The target is a CUB domain of rat cubilin.

Target sequence: CGGRIMTDSSDTIFSPLYPHNYLHNQNCSWIIEAQPPFNHITLSFTHFQLQNSTDCTRDFVEILDGNDYDAPVQGRYCGFSLPHPIISFGNALTVRFVTDSTRSFEGFRAIYSAS

Starting nanobody, numbered sequentially along the chain: QVQLVESGGGLVQAGGSLRLSCAASGSISSILRMGWYRQAPGKQRDFLAVIYFNGNTFYADSVKGRFTISRDNAKNTAYLQMNSLKVEDTAVYYCAASLFSRVEEMYWGQGTQVTVSS

The predicted pose of the binder on its target:
């Protein structure tokens, strides 16, 4: 699950098995980079249902502002509320999807766009 | 609502150093992130560096090791220390920022010229 994506347009990423409940013990990463001449990636969620927990320490989607795992964390999200739209500062976002050994839900559907 | 003003640009010889400043003003809530882009004539605007409120940074490969970004949260100001400057660093340098309240929006400065001569 996950992978590297170079894009000049829009497309969709999903939690594995979406719209069915996601698997336990997942660790997926999408590195999404804008193809020149575009400078930014925008990410918008259209569906979001993850196990809720204090500080999202169990199941979460984490957005990194860059193209590697050392990039700053923009935000970490769990529960059932849609995250607000996100724009990368530079030309890439990294999306991590991590789940623990218990409870699963429908997961997420998100649209990324180069701009 | 938010205004960004760059300063510190100018003419410098290759191998030299320059420090840029970006001051944010206006009706400011906390600034989540601040950073720098540059644009040479006839080229696309390039990302350089970003710093988050908590101090975490990310750099473009082209400037890693030569440029250092920092911020003073009390002054709502970001700094770009540019060392070992090359002629290829000649560009207009732009500051950009996002607020905690609206991360999907970026505010941009007017730019400051940096010219590196050999």
């Amino acid at each position: 699950c996950g992978g590297r994506i170079m894009t000049d347009s829009s497309d969709t990423i999903f939690s594995p098995l979406y719209p069915h409940n996601y698997l336990h013990n997942q660790n997926c990463s999408w590195i999404i980079e804008a193809q020149p001449p575009f400078n930014h990636i925008t990410l918008s969620f259209t569906h979001f249902q993850l196990q809720n927990s204090t500080d999202c320490t169990r199941d979460f989607v984490e957005i990194l502002d860059g193209n590697d795992y050392d990039a700053p964390v923009q935000g970490r999200y769990c529960g059932f509320s849609l995250p607000h739209p996100i724009i990368s500062f530079g030309n890439a976002l990294t999306v991590r999807f991590v789940t623990d050994s218990t409870r699963s839900f429908e997961g997420f559907r998100a649209i990324y766009s180069a701009s | 609502q938010v205004q960004l003003v760059e300063s510190g640009g100018g003419l410098v010889q290759a191998g030299g150093s320059l420090r840029l400043s970006c001051a944010a003003s206006g009706s400011i809530s906390s600034i989540l992130r601040m950073g720098w882009y540059r644009q040479a004539p006839g080229k696309q605007r390039d990302f350089l560096a970003v710093i988050y409120f908590n101090g975490n940074t990310f750099y473009a490969d082209s400037v890693k090791g030569r440029f250092t970004i920092s911020r003073d949260n009390a002054k709502n100001t970001a700094y770009l220390q540019m060392n070992s400057l090359k002629v290829e660093d000649t560009a207009v340098y732009y500051c950009a920022a996002s607020l905690f309240s609206r991360v999907e929006e970026m505010y941009w400065g007017q730019g400051t010229q940096v010219t590196v001569s050999s």

All structures and binding effects described here are computed predictions, and none has been measured.

The binder's M34, in CDR1, only grazes the target's F89. What does M34G do? Predicted binding is weaker, so the starting design remains the running best. G34 is just as marginal a contact, which leaves the interface offering no explanation. Methionine here usually points into a nanobody's core, and glycine may leave the support for CDR1 looser.

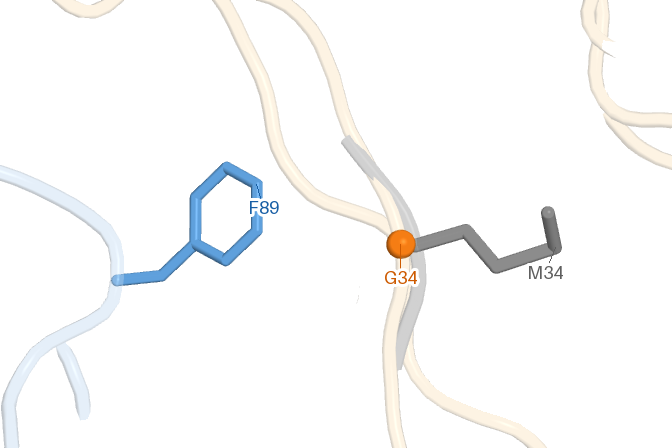
M34G near the target's F89, with the old side chain gray, the new one orange and target residues blue. In every panel, a dashed line is a polar contact in that particular model; the text counts only contacts that most of the models share.

The binder's N56, in CDR2, rests against the target's P72, and V103, in CDR3, against the target's Q74. How do N56D and V103P fare together? The variant is a better predicted binder and becomes the running best, carrying both changes forward. D56 still touches P72. P103 lies against the target's H84 and makes a backbone-to-backbone hydrogen bond with I87, while the binder's E104 gains a hydrogen bond to H84. Proline may hold CDR3 in a shape suited to this stretch of the target, though neither change can be credited alone.

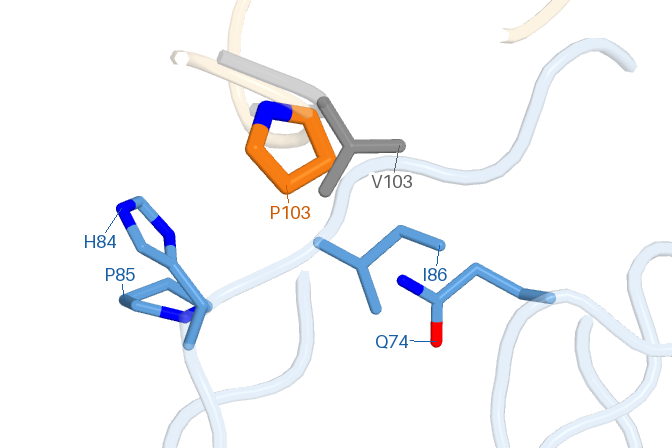
V103P with the target's Q74, H84, P85 and I86.

In CDR2, the binder's V50 is one of several residues around the target's F89. What follows from V50L? Computed binding goes down sharply, and the model cannot place the variant with confidence. Leucine is also hydrophobic, but it is longer and branches farther from the backbone, so it probably crowds a space that valine already fills.

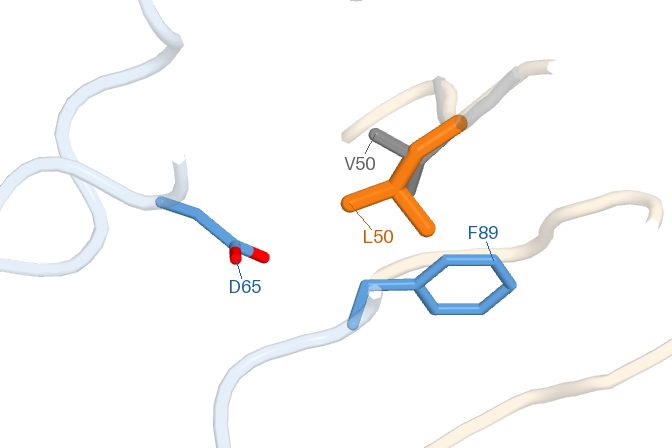
V50L laid onto the earlier pose, with the target's D65 and F89.

In CDR3, the binder's E104 hydrogen-bonds to the target's H84 and touches P85 and I86, while M106 lies against the target's F89. What happens with E104G and M106E? The variant is far less likely to bind, by the model, and has no reliable pose. Glycine removes a hydrogen-bonding side chain, and glutamate brings a charge to a hydrophobic contact. Either could be responsible.

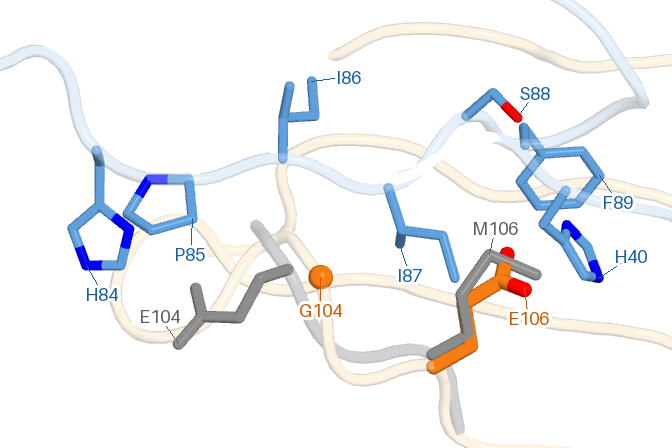
E104G and M106E laid onto the earlier pose, with target residues including H84, P85 and F89.

The binder's R33, in CDR1, forms a salt bridge with the target's D65, hydrogen-bonds to the backbone of I87 and touches F89. The binder's Y52, in CDR2, also hydrogen-bonds to D65 and contacts P72 and Q74. What is the effect of R33Y with Y52D? Predicted binding is much weaker, with no trustworthy placement on the target. The pair takes away the positive partner of D65 and puts a negative charge nearby, a plausible source of repulsion, but the two effects cannot be separated here.

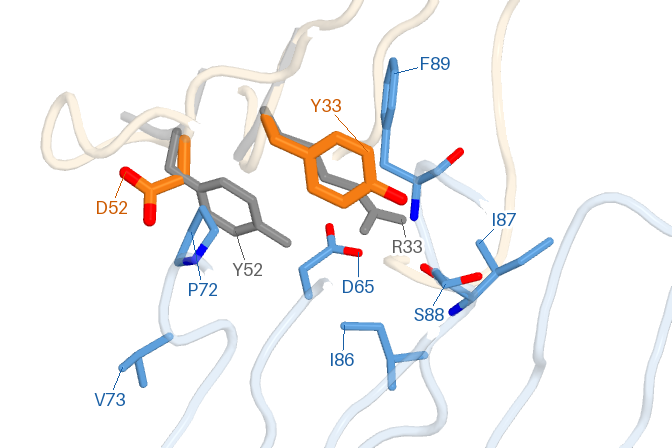
R33Y and Y52D laid onto the earlier pose, with target residues including D65, P72, I87 and F89.

Suppose the binder's R33, which contacts the target's D65, I87 and F89, is changed along with S101, a CDR3 residue that just brushes the target's H84. How does R33L with S101R do? It is a far poorer predicted binder, and its pose is uncertain. Leucine cannot form a salt bridge, and an arginine added in another loop does not appear to compensate. Whether S101R does harm of its own is unknown.

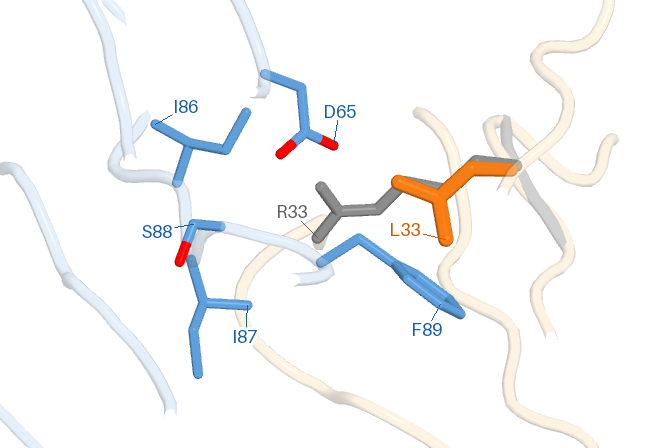
R33L laid onto the earlier pose, with target residues including D65, I87 and F89.

What about R33H alone, at the binder position that pairs with the target's D65 and reaches I87 and F89? Computed binding goes down steeply, and no convincing pose emerges. Histidine can donate hydrogen bonds, but it is shorter than arginine and mostly uncharged at neutral pH. It probably cannot link D65 to the I87 backbone in the same way.

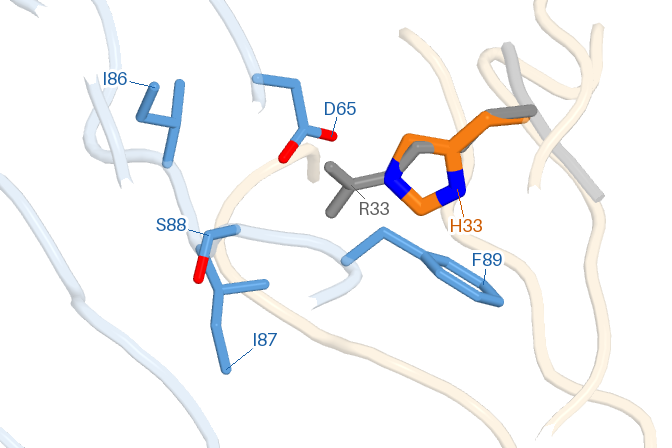
R33H with target residues including D65, I87 and F89.

The binder's M106 contacts the target's F89. How does M106L compare? Predicted binding is stronger, and the change joins the running best. L106 keeps the contact with F89 and adds one with the target's I87. A branched, less flexible hydrophobic side chain seems to fit these two nonpolar neighbors more closely than methionine does.

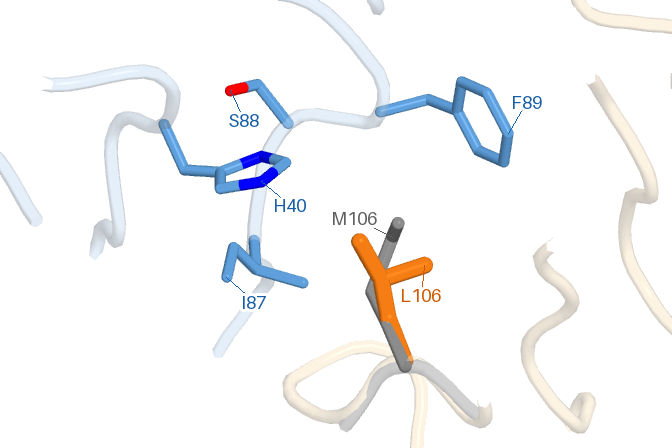
M106L with the target's H40, I87, S88 and F89.

The binder's R33 lies against the target's F89 as well as bonding to D65 and I87. What does R33W bring? The model finds this variant much less likely to bind and gives it no dependable pose. Tryptophan could in principle pack against a phenylalanine, but it has no charge to offer D65, and its rigid rings may fit poorly where a flexible arginine lay.

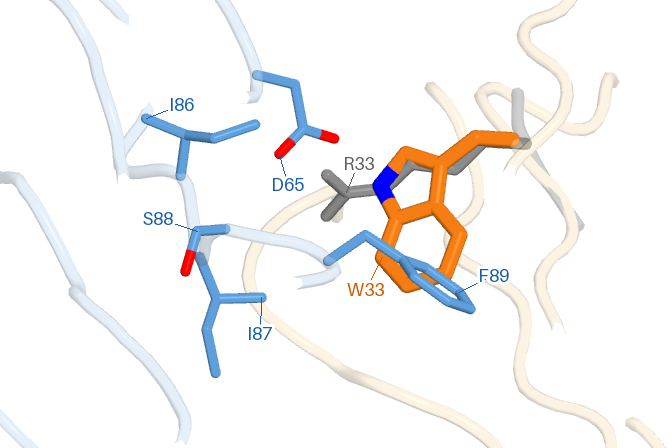
R33W laid onto the earlier pose, with target residues including D65, I87 and F89.

The binder's G35, in CDR1, makes only glancing contact with the target's F89, while L106 touches both I87 and F89. What comes of G35Y and L106Y? The result is a much poorer predicted binder that cannot be docked with confidence. Two large rings may overfill the space that receives F89. The lack of a side chain at position 35 could be what leaves room for it, although this pair does not isolate that effect.

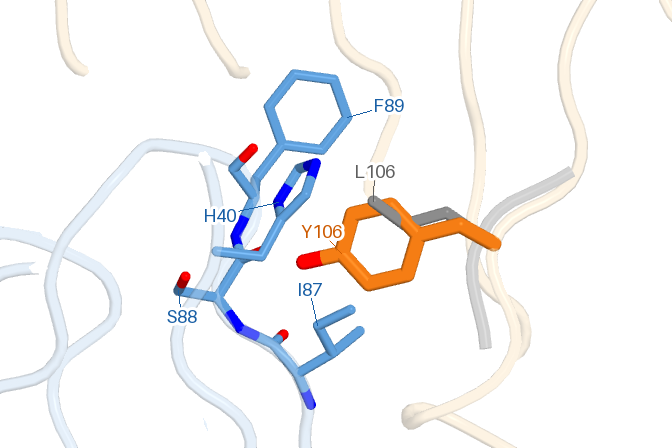
L106Y laid onto the earlier pose, with the target's H40, I87, S88 and F89.

How does R33Y do by itself, replacing the binder's contact with the target's D65, I87 and F89 while Y52 stays in place? Computed binding goes down a long way, and the pose is again unresolved. This change therefore does great damage in the model even without Y52D. A tyrosine hydroxyl appears to be no substitute for arginine's charged group and its several hydrogen-bond donors.

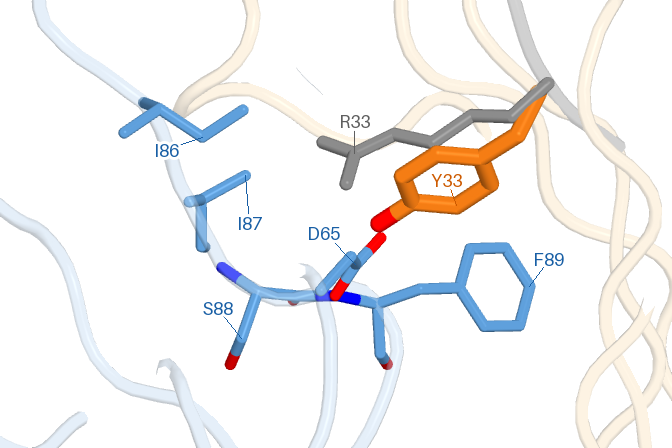
R33Y laid onto the earlier pose, with target residues including D65, I87 and F89.

R33N puts a small polar side chain where the binder's arginine meets the target's D65, I87 and F89. What is the outcome? Predicted binding is far weaker. There is a pose to inspect, and in it N33 still touches F89 but has neither the salt bridge nor the bond to I87. The binder's P103 gains contact with the target's P85, and L106 with H40. In CDR2, however, D56 leaves the target's P72, and F58 leaves G66 and D68. Arginine's polar bonds may thus also help keep CDR2 seated.

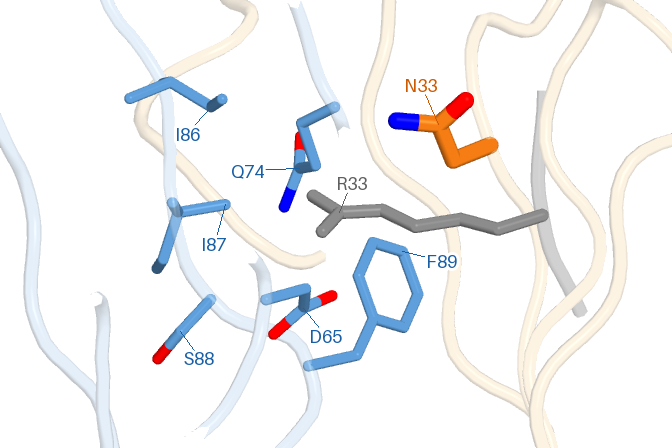
R33N with target residues including D65, Q74, I87 and F89.

The binder's L32, in CDR1, has no consistent contact with the target. What does L32N do? This variant is more likely to bind, by the model, and becomes the running best. N32 makes no consistent contact either, so the contacts do not account for the gain. An indirect effect on the loop that carries R33 is possible but speculative.

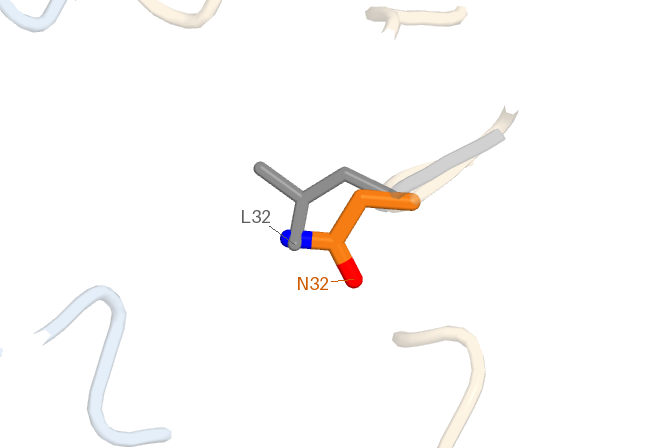
L32N, with no target residue close enough to be drawn.

In the running best, the binder's E104 hydrogen-bonds to the target's H84, lies against P85 and shares a backbone hydrogen bond with it. How does E104N fare? Computed binding goes down markedly. The pose shifts and N104 has no lasting contact with the target. The binder's P103 also loses H84, and its framework residue Q44 loses the target's P37. Shorter and uncharged, asparagine probably cannot hold H84 as glutamate does, which suggests that E104 helps fix the position of the whole binder.

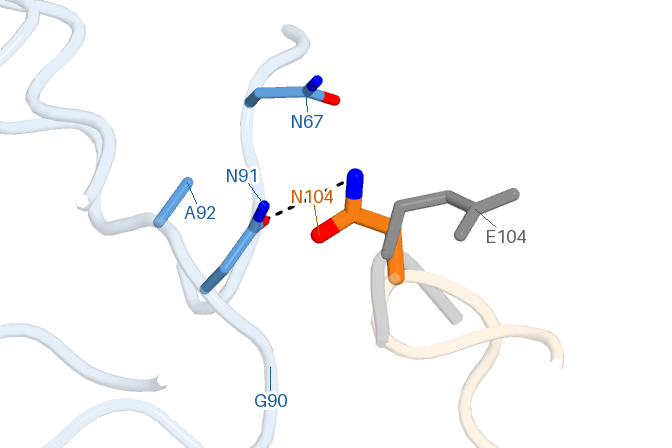
E104N, with the old binder laid onto the new pose and the target's N67, G90, N91 and A92 drawn.

The binder's P103 touches the target's H84 and bonds to I87 through the backbone, next to E104 and its contacts with H84 and P85. What is the result of P103D with E104T? The variant is a far poorer predicted binder. D103 keeps the I87 backbone bond, and both it and the binder's Y52 gain hydrogen bonds to the target's Q74. T104 still touches P85, but the hydrogen bonds to H84 and P85 are gone, and the binder's L106 loses I87. New bonds to Q74 apparently do not make up for a looser hold on the H84 to I87 stretch.

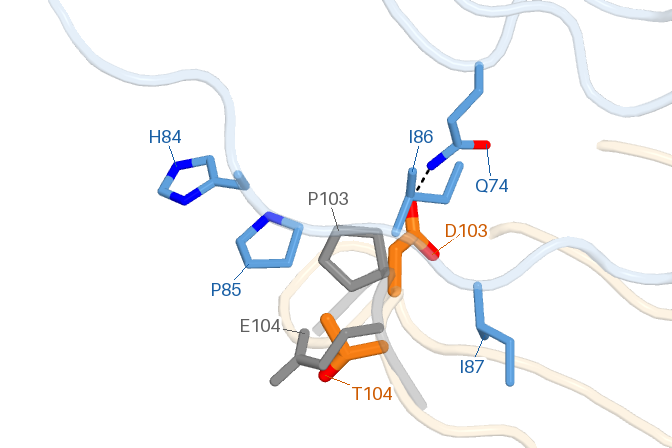
P103D and E104T with the target's Q74, H84, P85, I86 and I87.

The binder's S101 sits at the fringe of the interface, only skimming the target's H84. What does S101A do? Predicted binding is about the same, and the running best keeps its serine. A101 is equally peripheral, so the hydroxyl group seems to contribute little.

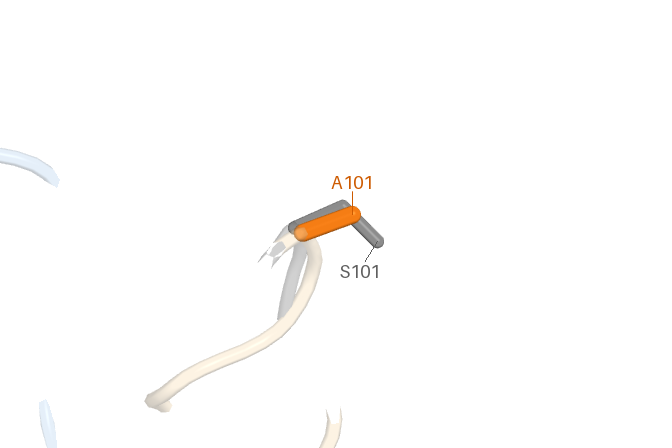
S101A, with no target residue near enough to be drawn.

What happens when R33L is made alone, in place of the binder's arginine against the target's D65, I87 and F89? By the model, the variant is far less likely to bind, and no firm pose is found. The loss does not require S101R. Leucine might suit F89, but like every other replacement tried here it lacks arginine's combination of reach and positive charge.

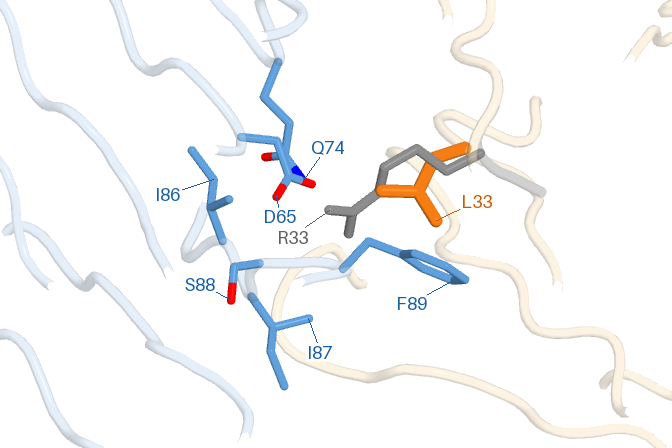
R33L with target residues including D65, Q74, I87 and F89.

The binder's P103 and E104 together contact the target's H84, P85 and I87. How do P103S and E104G compare? Predicted binding is much weaker. Position 103 now forms a hydrogen bond involving backbone with the target's N39, and G104 only skims N39, F89, G90 and N91. The binder's F58 also loses the target's D68. Two small, flexible residues probably let CDR3 drift from its former site, though their separate contributions are unknown.

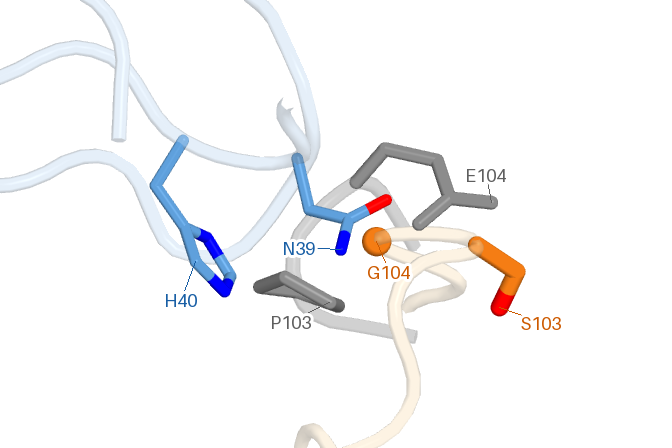
P103S and E104G, with the old binder laid onto the new pose and the target's N39 and H40 drawn.

The binder's F58, in CDR2, covers the target's G66, D68, A71 and P72, while L106 contacts I87 and F89. What do F58I and L106V do? Computed binding goes down heavily, and the model settles on no credible pose. Both replacements are hydrophobic, but they are smaller and branch close to the backbone. Isoleucine may not cover the loop as a flat ring does, and valine may fall short of its partners, so either or both could explain the loss.

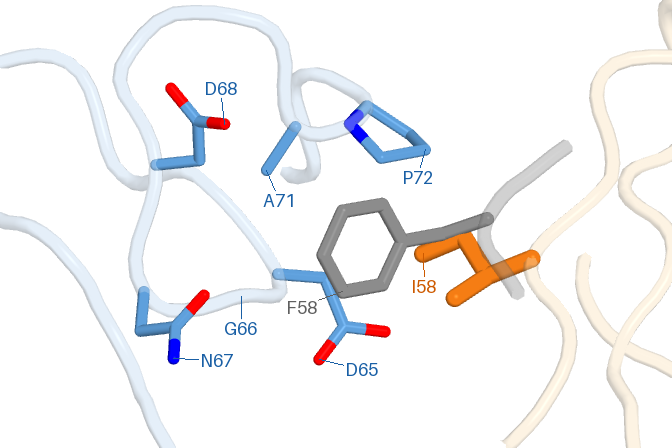
F58I with the target's D65, G66, N67, D68, A71 and P72.

The best design overall carries L32N, N56D, V103P and M106L. It is a far better predicted binder than the starting nanobody, and its interface is modelled with confidence.

Final sequence: QVQLVESGGGLVQAGGSLRLSCAASGSISSINRMGWYRQAPGKQRDFLAVIYFNGDTFYADSVKGRFTISRDNAKNTAYLQMNSLKVEDTAVYYCAASLFSRPEELYWGQGTQVTVSS

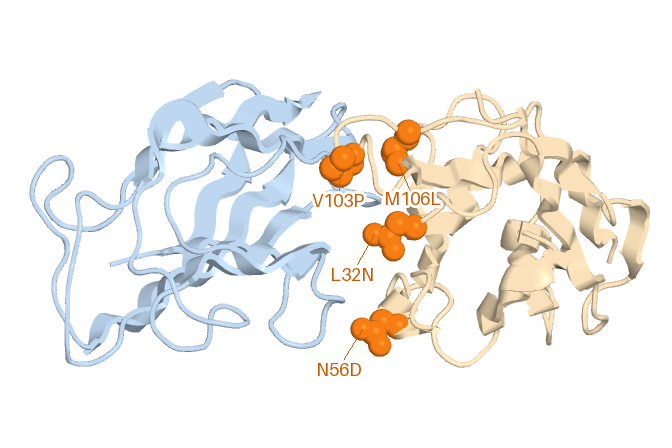
The final complex, with the target pale blue, the binder pale orange and the side chains that differ from the start shown as orange spheres.

The predictions favor a binder that surrounds the target's F89 with closely fitted hydrophobic residues. The binder's Y37, F47, V50, A96 and L106 provide this, with Y37 also bonding to the F89 backbone and touching the target's H40. Size appears to matter as much as hydrophobicity: valine is preferred to leucine at 50, and leucine to methionine at 106. Variants that bring charge or large rings to this patch fare badly, although those changes come only in pairs.

For the target's D65, the predictions favor arginine at binder position 33, where it also bonds to the I87 backbone. Histidine, asparagine, leucine, tyrosine and tryptophan are all strongly disfavored there. The binder's Y52 gives D65 another hydrogen bond, and F58 covers the neighboring target loop. Both aromatics seem worth keeping, though neither is changed alone.

Along the target's H84 to I87, the favored CDR3 has proline at 103 and glutamate at 104, which together make backbone hydrogen bonds and engage H84. Every variant that shortens E104 is a much poorer predicted binder. At the margins, serine and alanine serve about equally at binder position 101, and D56 is retained without its own effect being known. Beside R33, the predictions favor asparagine over leucine at 32 and methionine over glycine at 34, even though these positions have little or no contact with the target.